# Designing an antibody against a RusA family endodeoxyribonuclease

The antibody covers a surface made mostly of beta strands and their adjoining loops, where aromatic and aliphatic side chains lie among charges of both signs. This surface belongs to a RusA family crossover junction endodeoxyribonuclease from Actinomycetes. All structures and binding effects here are model predictions, and experiments might show otherwise.

Target sequence: MISFFVPGTPAGQGSKTFYGKGRMAESSKKLKPWRDEVTRVAKLHALDAPIDLPVRVYATFWIERPGRPKFADYPATPFDLDKLCRGVGDALQQSGLLKDDSRIVTWVAKKRWALDTPGASISIEPVTPAD

Starting antibody Fv: VH: QVQLQQSGPELVKPGVSVKISCKASGYNFTYFYMYWVKQRPGQGLEWIGWIDPGNGKTKYNEKFKGKATLTADTSSSTASMQLSSLTSEDSAVYFCARYSLAPKSYWGQGTSVTVSS VL: DIVLTQSPASLAVSLGQRATISCRASESVGQPLLELMNWYQQKPGQPPKLLIYRLDDLASGIPARFSGSGSRTDFTLTINPVEADDVATYYCQQYFNGKMTFGSGTKLEIK

Folding the sequences together gives this model.
Amino acid sequence: MISFFVPGTPAGQGSKTFYGKGRMAESSKKLKPWRDEVTRVAKLHALDAPIDLPVRVYATFWIERPGRPKFADYPATPFDLDKLCRGVGDALQQSGLLKDDSRIVTWVAKKRWALDTPGASISIEPVTPAD
Amino acid sequence: QVQLQQSGPELVKPGVSVKISCKASGYNFTYFYMYWVKQRPGQGLEWIGWIDPGNGKTKYNEKFKGKATLTADTSSSTASMQLSSLTSEDSAVYFCARYSLAPKSYWGQGTSVTVSS
Amino acid sequence: DIVLTQSPASLAVSLGQRATISCRASESVGQPLLELMNWYQQKPGQPPKLLIYRLDDLASGIPARFSGSGSRTDFTLTINPVEADDVATYYCQQYFNGKMTFGSGTKLEIK
């Protein structure tokens, strides 16, 4: 079982719309720094060999609370949770922590308002049929 | 199903060593750390340490360094803890546990160690 | 290292009422927001039984009258309503920096 926190502003791939170059560039500008940071922190936890077995990934994305949130109790705003998970999966593979993100057979993911530092809490464990 | 079966009760004299075993079944023994926990009569739970059965790496609570030694035998799917230089303060129930982030936890039944002079 | 201090050490609650058990972590300044706070129930002669994992998720087979909450260094287990089967000792537990830490424990009794 591996568990770590990645500080930063979580971002997902939500910019494939055809609004023009500026909007596409801005989305890439946010995703790449975040995914690079997830990759860097995950690499610090890499073992002698990449994990190459079925895993469950737990992810909590801590979103910075605005002064006047549209929804007080939950960050029910962009980015979409599935897009955030995709970014983490890619980073886990790129870091060498996982052999392939297809090894992820279960996601347990949440978005929450950050209590202190925005970022993501990530935990990885093998899956067994008894669990 | 996951099961952790611990060795039976020990009644021992001060100054000797004892070895407690924890046999795992129902899962791949090398996939998860094995944790060891001490509980004195009427007292709370104390973490002793963990072992990674896949590579033999360990981490100890500083309080138990020099007291406890954790080992694992992958061929028998058995984790073991040796307690050395026993005193009356070591009289306790000792648990092995497989930690998981899944909504279930797995604990051995406990092994009572009684140190009497 | 983190120390988990529970309060109260002992609690007597009438059947059908709410029980609230607090757990306070000793390190709060700049520490990670850990959702790995767990709660265990232990009855005499038995190993601990998981009630709540990852702060506020129910373990398998645990009734919804158990709930967990909290943030930073202040965490709470709530039992509402209390039933006779809830007579036990309750422990909070946290993983941090590869170390497992248990709370001091709270005994629950029916008055």

Binder residues are marked HC (heavy chain) or LC (light chain) and are numbered sequentially along each chain. Unmarked residues belong to the target.

At the start, CDR-H3 lies against M1, Y58, E125 and D131, with CDR-H1 beside L53 and P126. CDR-L1 reaches T60, and acidic residues in CDR-L2 pair with K110 and R112. Each round modifies the parent sequence, the best design so far, and is compared with it.

## Round 1: HC A102K and HC P103E

Problem: What happens when HC A102K and HC P103E place opposite charges side by side in CDR-H3?

Solution: The pair is predicted to impair binding and is dropped. The backbone of HC A102 hydrogen-bonds to Y58 and E125. Lysine keeps the bond to Y58 and adds one to the backbone of D131, but it loses E125 and rests against the similarly charged R56. HC position 103 makes no lasting contact before or after. The lost bond and the repulsion may outweigh the additions in this setting.

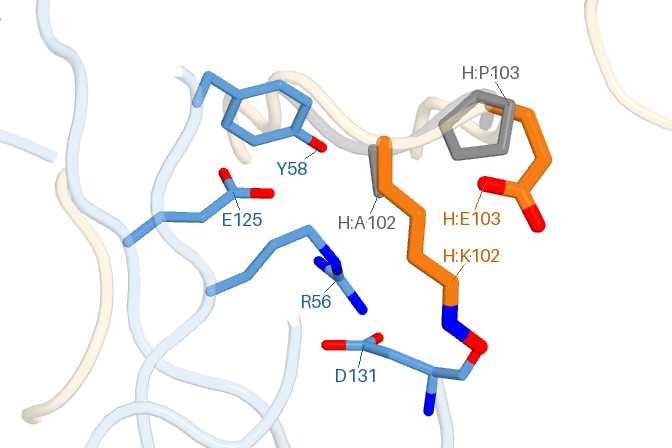
HC A102K and HC P103E near target R56, Y58, E125 and D131, with old side chains in gray, new ones in orange and target residues in blue. Dashes in these pictures mark polar contacts in a single prediction; the text goes by what most predictions agree on, which may be fewer bonds.

## Round 2: HC D52N, HC P103E, LC G30S and LC L36F

Problem: How does the design fare with HC D52N in CDR-H2, HC P103E in CDR-H3, and LC G30S and LC L36F in CDR-L1?

Solution: It ranks higher and becomes the parent sequence. Where LC L36 only grazes S3, the larger phenylalanine settles against S3, F4 and S121. The other sites do little directly: HC N52 brushes L47, LC S30 skims D116 as glycine does, and HC E103 stays clear. Elsewhere, HC K57 gains a salt bridge with D48 and LC Y95 a hydrogen bond to the M1 backbone, while LC R72 loses its bridge to D116. This round alone cannot assign the credit.

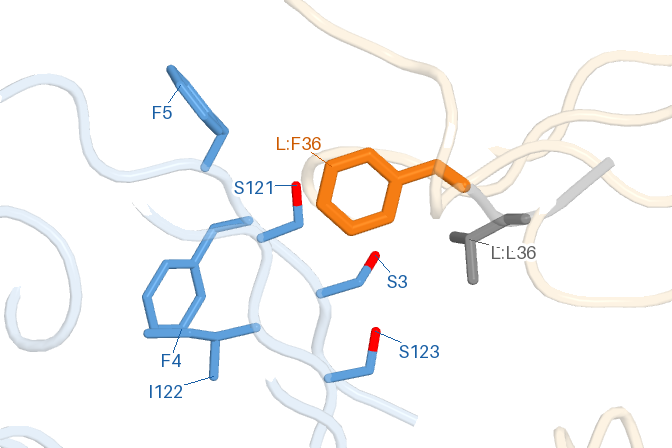
LC L36F with target S3, F4, F5 and S121 to S123.

## Round 3: LC F36L

Problem: What does LC F36L, which restores leucine in CDR-L1, do on its own?

Solution: It brings a predicted loss, so phenylalanine stays. Close contact with S3, F4 and S121 shrinks to a light touch on S3, and the new bonds of HC K57 and LC Y95 disappear. This isolates a contribution from LC F36, probably because a broad ring spans these strands better than leucine can.

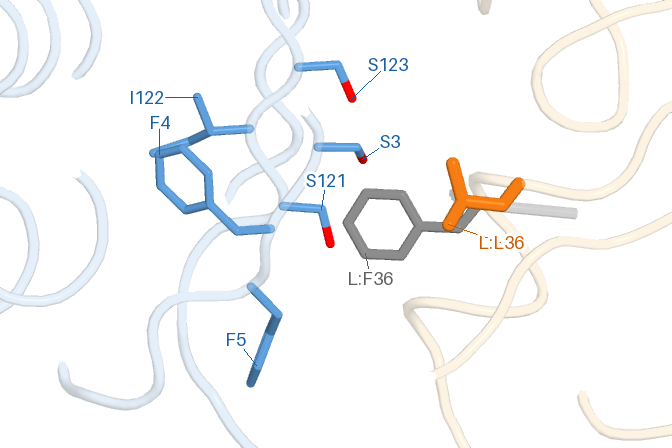
LC F36L beside target S3, F4 and S121.

## Round 4: HC R98P

Problem: What is the effect of HC R98P at the base of CDR-H3?

Solution: The substitution is expected to hurt and is not kept. Arginine forms a salt bridge with D131, whereas proline makes no stable contact. Other contacts rearrange: LC F36 leaves F4 and HC K57 leaves D48, although LC R72 regains its bridge to D116. The missing charge pair is a likely cause, and proline may also distort the loop.

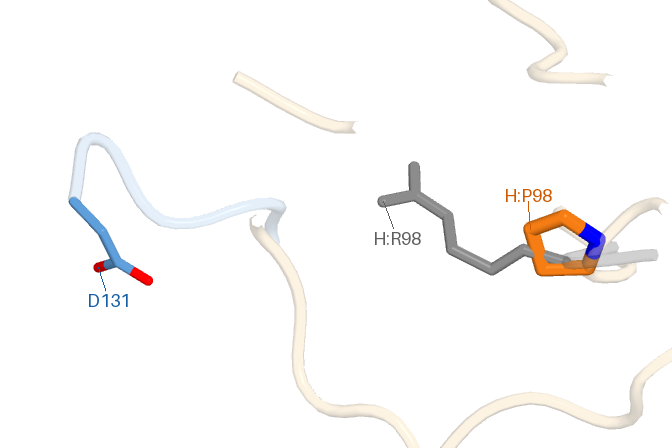
HC R98P with target D131.

## Round 5: HC A102K and LC L34E

Problem: How does HC A102K in CDR-H3 fare alongside LC L34E in CDR-L1?

Solution: The pair comes out ahead in the prediction, and both substitutions are carried forward. HC K102 lies along R56 while preserving the backbone bonds that alanine makes to Y58 and E125. HC E103 now forms a salt bridge with R56. LC E34 rests on W62 as leucine does, and nearby LC Q31 and LC P32 gain contact with F5 and W62, respectively. LC D57 gives up its bridge to K110.

Round 1 has the same lysine and glutamate in CDR-H3, but lacks both the lysine's bond to E125 and the R56 bridge. The surrounding sequence may determine how these charges sit, though the gain could also come from LC L34E.

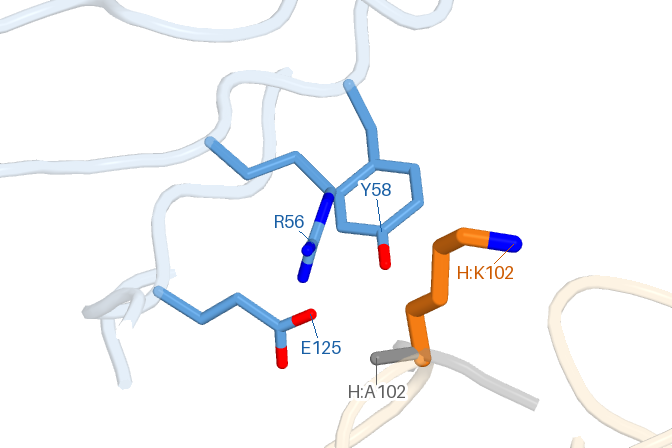
HC A102K with target R56, Y58 and E125.

## Round 6: HC Y33L

Problem: What follows when HC Y33L replaces a CDR-H1 ring with a smaller aliphatic group?

Solution: The variant ranks lower, and tyrosine remains. HC Y33 lightly touches M1, I2 and L47, while leucine reaches only M1. LC Q31 also loses F5, although LC Y95 gains a backbone hydrogen bond to S3. These modest changes explain the result only partly.

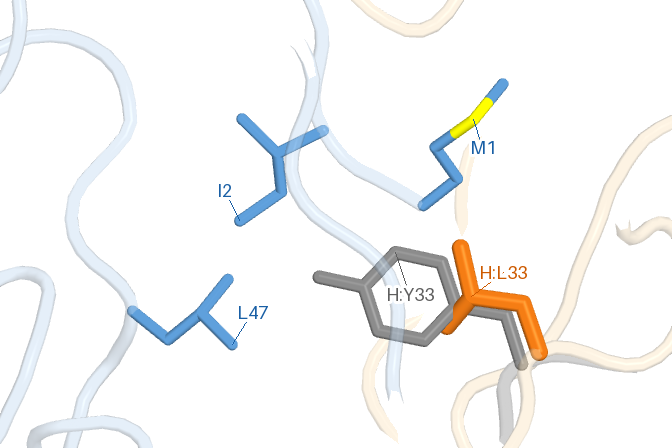
HC Y33L near target M1, I2 and L47.

## Round 7: LC F96L

Problem: What follows when LC F96L makes a similar exchange in CDR-L3?

Solution: It is predicted to improve binding and joins the parent sequence. Phenylalanine lies against F4 and F5, while leucine keeps only F4. Elsewhere, HC K57 comes to rest on L47. The local contacts do not explain the gain, though a smaller side chain might let the Fv seat more comfortably.

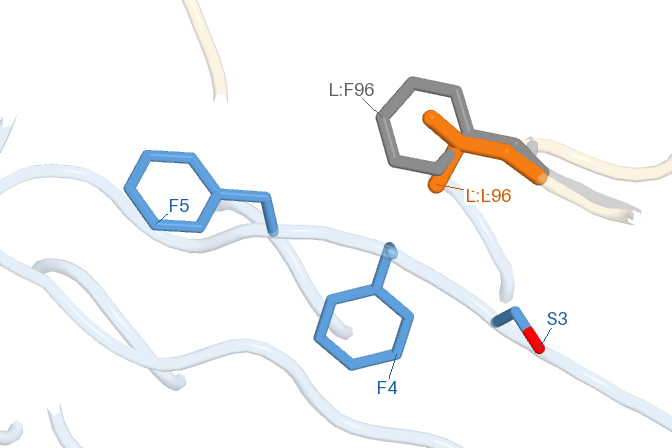
LC F96L with target S3, F4 and F5.

## Round 8: HC Y31L, HC Y35D, HC S100T and LC E34I

Problem: What do HC Y31L and HC Y35D in CDR-H1 do together with HC S100T in CDR-H3 and LC E34I in CDR-L1?

Solution: They produce a large predicted loss and are discarded. HC L31 retains L53 and adds P126, HC T100 keeps the hydrogen bond to E125, and LC I34 retains W62 and adds L115. However, HC D35 loses tyrosine's faint contact with M1. HC K102 also loses its backbone bond to E125 and brings its charge close to R56, echoing round 1. A disturbed CDR-H3 is a plausible cause, but no single substitution can be blamed.

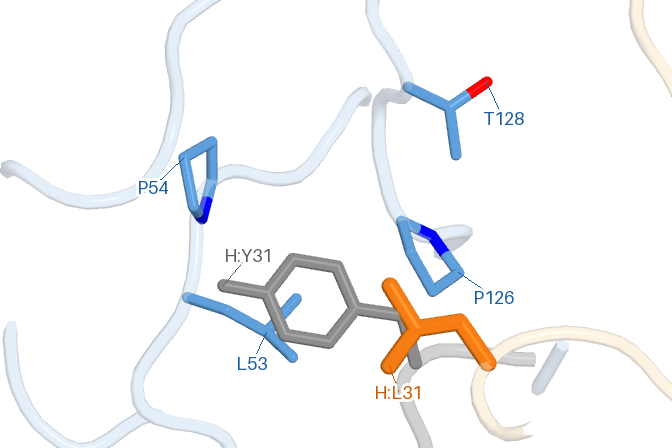
HC Y31L with target L53, P54, P126 and T128.

## Round 9: HC Y99S, HC K102P, LC E34F and LC D56S

Problem: How does the design respond to HC Y99S and HC K102P in CDR-H3, LC E34F in CDR-L1 and LC D56S in CDR-L2?

Solution: It comes out far behind in the prediction, so the parent sequence stands. HC S99 lacks tyrosine's contact with M1, and LC S56 lacks aspartate's salt bridges with K110 and R112. HC P102, which has no backbone NH to donate, loses the bonds to Y58 and E125. LC F34 keeps W62 and adds L115, apparently too little to offset losses in both chains.

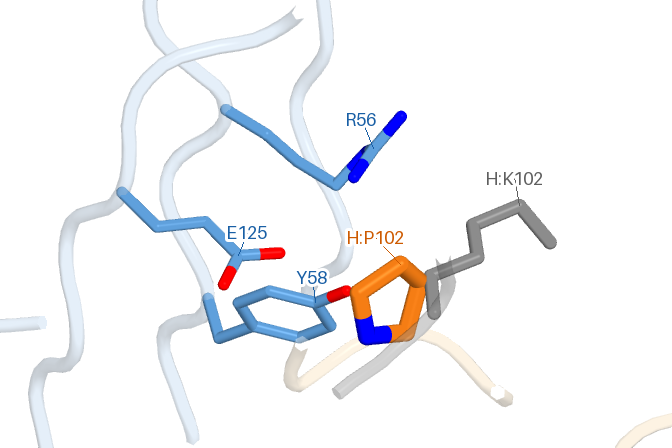
HC K102P beside target R56, Y58 and E125.

## Round 10: HC K102A, LC S30G, LC F36L and LC L96F

Problem: What happens when HC K102A, LC S30G, LC F36L and LC L96F restore starting residues in CDR-H3, CDR-L1 and CDR-L3?

Solution: The variant ranks far lower and is set aside. The antibody shifts on the target. LC L36 loses the hold on S3, F4 and S121, and LC F96 no longer reaches F4. HC A102 keeps its backbone bond to E125 but loses R56 and Y58, while LC G30 merely trades glancing contacts. The result agrees with rounds 3 and 7 and suggests that these residues together help set the binding orientation.

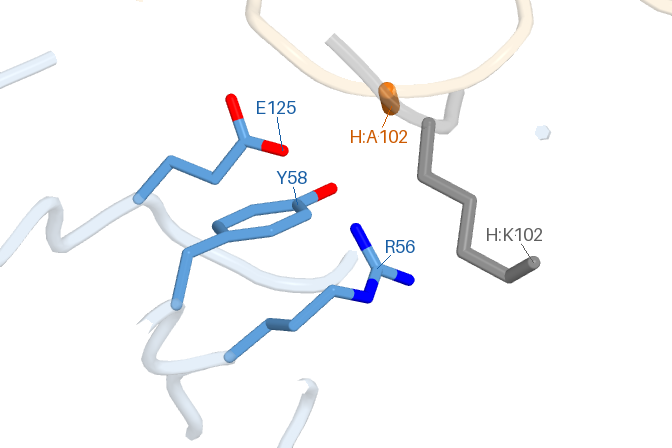
HC K102A with target R56, Y58 and E125.

## Round 11: HC L101H, LC F36Y, LC R54D and LC L96R

Problem: What comes of combining HC L101H in CDR-H3 with LC F36Y, LC R54D and LC L96R across the light-chain CDRs?

Solution: The set is expected to hurt greatly and is rejected. In a shifted pose, LC Y36 lies against W62, R112 and L115 instead of S3, F4 and S121, and LC R96 loses leucine's contact with F4. HC H101 still meets M1 and Y58 but lacks the backbone bond to E125. LC D54 turns repulsion from K110 into a salt bridge and bonds to R112 through its backbone, yet gives up arginine's contacts with Y58 and T60. A better local charge match seems unable to compensate for the wider rearrangement.

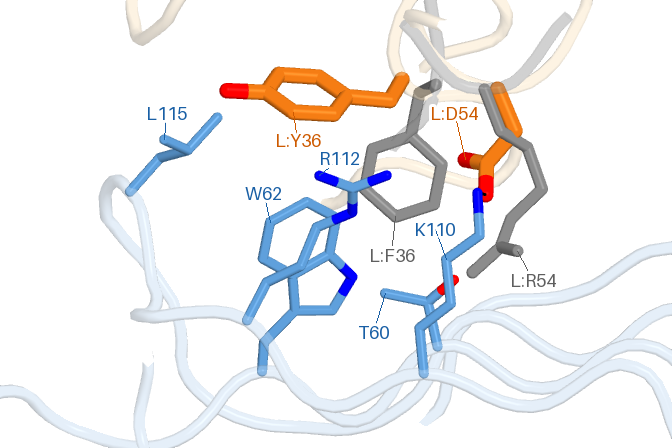
LC F36Y and LC R54D near target T60, W62, K110, R112 and L115, with the old binder laid onto the new pose.

## Round 12: HC R98S, HC L101F, LC S30K and LC R54T

Problem: How do HC R98S and HC L101F in CDR-H3 fare with LC S30K in CDR-L1 and LC R54T in CDR-L2?

Solution: They are predicted to impair binding severely, and none is kept. The variant cannot be placed reliably, so its contacts are unknown. In the parent sequence, HC R98 pairs with D131, HC L101 engages M1, Y58 and E125, and LC R54 meets Y58 and T60, while LC S30 is peripheral. Altering several anchors at once may remove too much support.

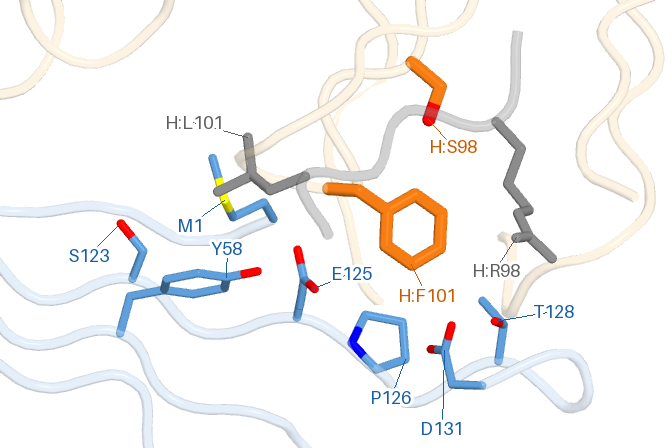
HC L101F and HC R98S with target M1, Y58, E125 and D131.

## Round 13: HC E103P and LC F36Q

Problem: What is the effect of HC E103P in CDR-H3 with LC F36Q in CDR-L1?

Solution: The predicted loss is large, leaving the parent sequence unchanged. No dependable binding arrangement emerges. Proline removes the charge that pairs with R56, though that charge also sits near the acidic D131. Glutamine removes the ring that covers S3, F4 and S121. Round 3 suggests that losing the ring contributes, but the shares cannot be separated.

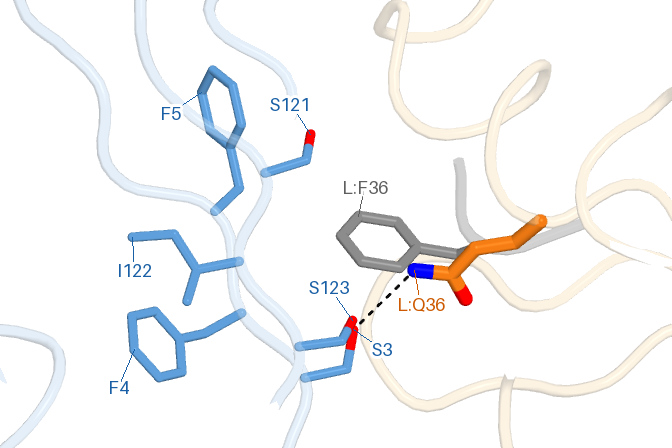
LC F36Q with target S3, F4, F5 and S121.

## Round 14: LC E34I

Problem: What does LC E34I in CDR-L1 do by itself?

Solution: It comes out behind in the prediction, so glutamate stays. Both side chains rest on W62, and that contact does not explain the difference. Elsewhere, LC R72 loses its side-chain packing with L115, and HC K57 trades L47 for a salt bridge with D48. Glutamate may better suit a region near K110 and R112, or beta-branched isoleucine may strain the loop.

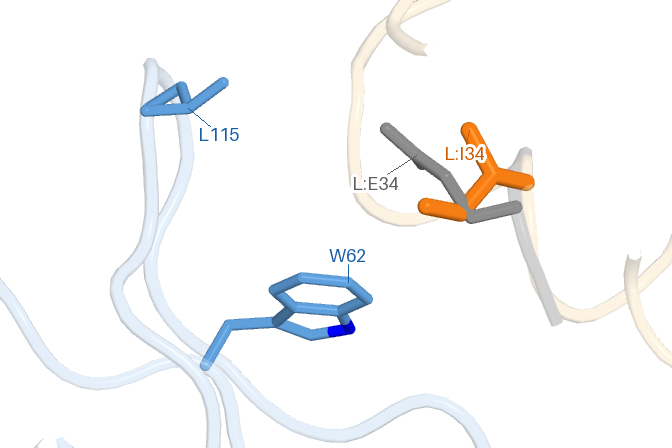
LC E34I beside target W62 and L115.

## Round 15: LC P32N and LC Y53F

Problem: How does the design fare with LC P32N in CDR-L1 and LC Y53F in the framework?

Solution: It ranks far lower, and neither substitution is retained. Its position on the target is too uncertain to read contacts from. In the parent sequence, LC P32 nestles against F5 and W62, while LC Y53 just brushes Y58. Asparagine may forfeit proline's rigidity and its fit against aromatic rings, although the lost tyrosine hydroxyl could also matter.

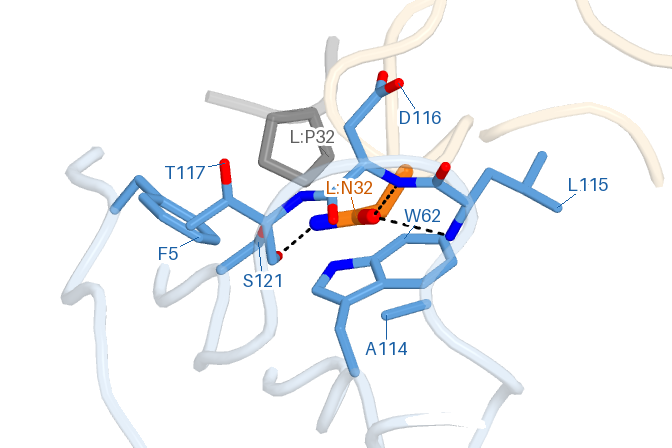
LC P32N with target F5, W62 and the loop from A114 to T117.

## The resulting design

The best design overall is the one from round 7, which ranks far higher than the start and has a confidently predicted interface. It carries HC D52N, HC A102K, HC P103E, LC G30S, LC L34E, LC L36F and LC F96L.

Final sequence: VH: QVQLQQSGPELVKPGVSVKISCKASGYNFTYFYMYWVKQRPGQGLEWIGWINPGNGKTKYNEKFKGKATLTADTSSSTASMQLSSLTSEDSAVYFCARYSLKEKSYWGQGTSVTVSS VL: DIVLTQSPASLAVSLGQRATISCRASESVSQPLEEFMNWYQQKPGQPPKLLIYRLDDLASGIPARFSGSGSRTDFTLTINPVEADDVATYYCQQYLNGKMTFGSGTKLEIK

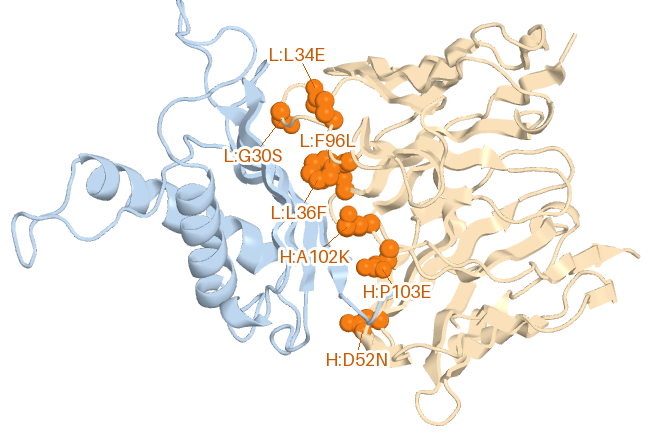
The whole final complex, with the target in pale blue, the binder in pale orange and side chains that differ from the start as orange spheres.

## What does this target want from a binder?

The clearest evidence comes from single substitutions. The predictions favor the ring of LC F36 across S3, F4 and S121, but the smaller LC L96 beside F4. They also favor the positive HC R98 opposite D131, the aromatic HC Y33 near M1, and the acidic LC E34 over isoleucine beside W62.

Modelled contacts and combined substitutions suggest the rest. HC Y99 and HC L101 provide hydrophobic cover for M1, and LC P32 fits against F5 and W62. The CDR-H3 backbone hydrogen-bonds to Y58 and E125, with HC K102 favored in a setting where HC E103 pairs with R56. The acidic LC E35 and LC D56 complement K110 and R112.

The predictions disfavor proline in place of HC R98, along with combinations that break the CDR-H3 backbone bonds, replace LC F36 or alter several anchors together. Extra hydrophobic contact or a new salt bridge brings no predicted gain in the variants where those central interactions give way.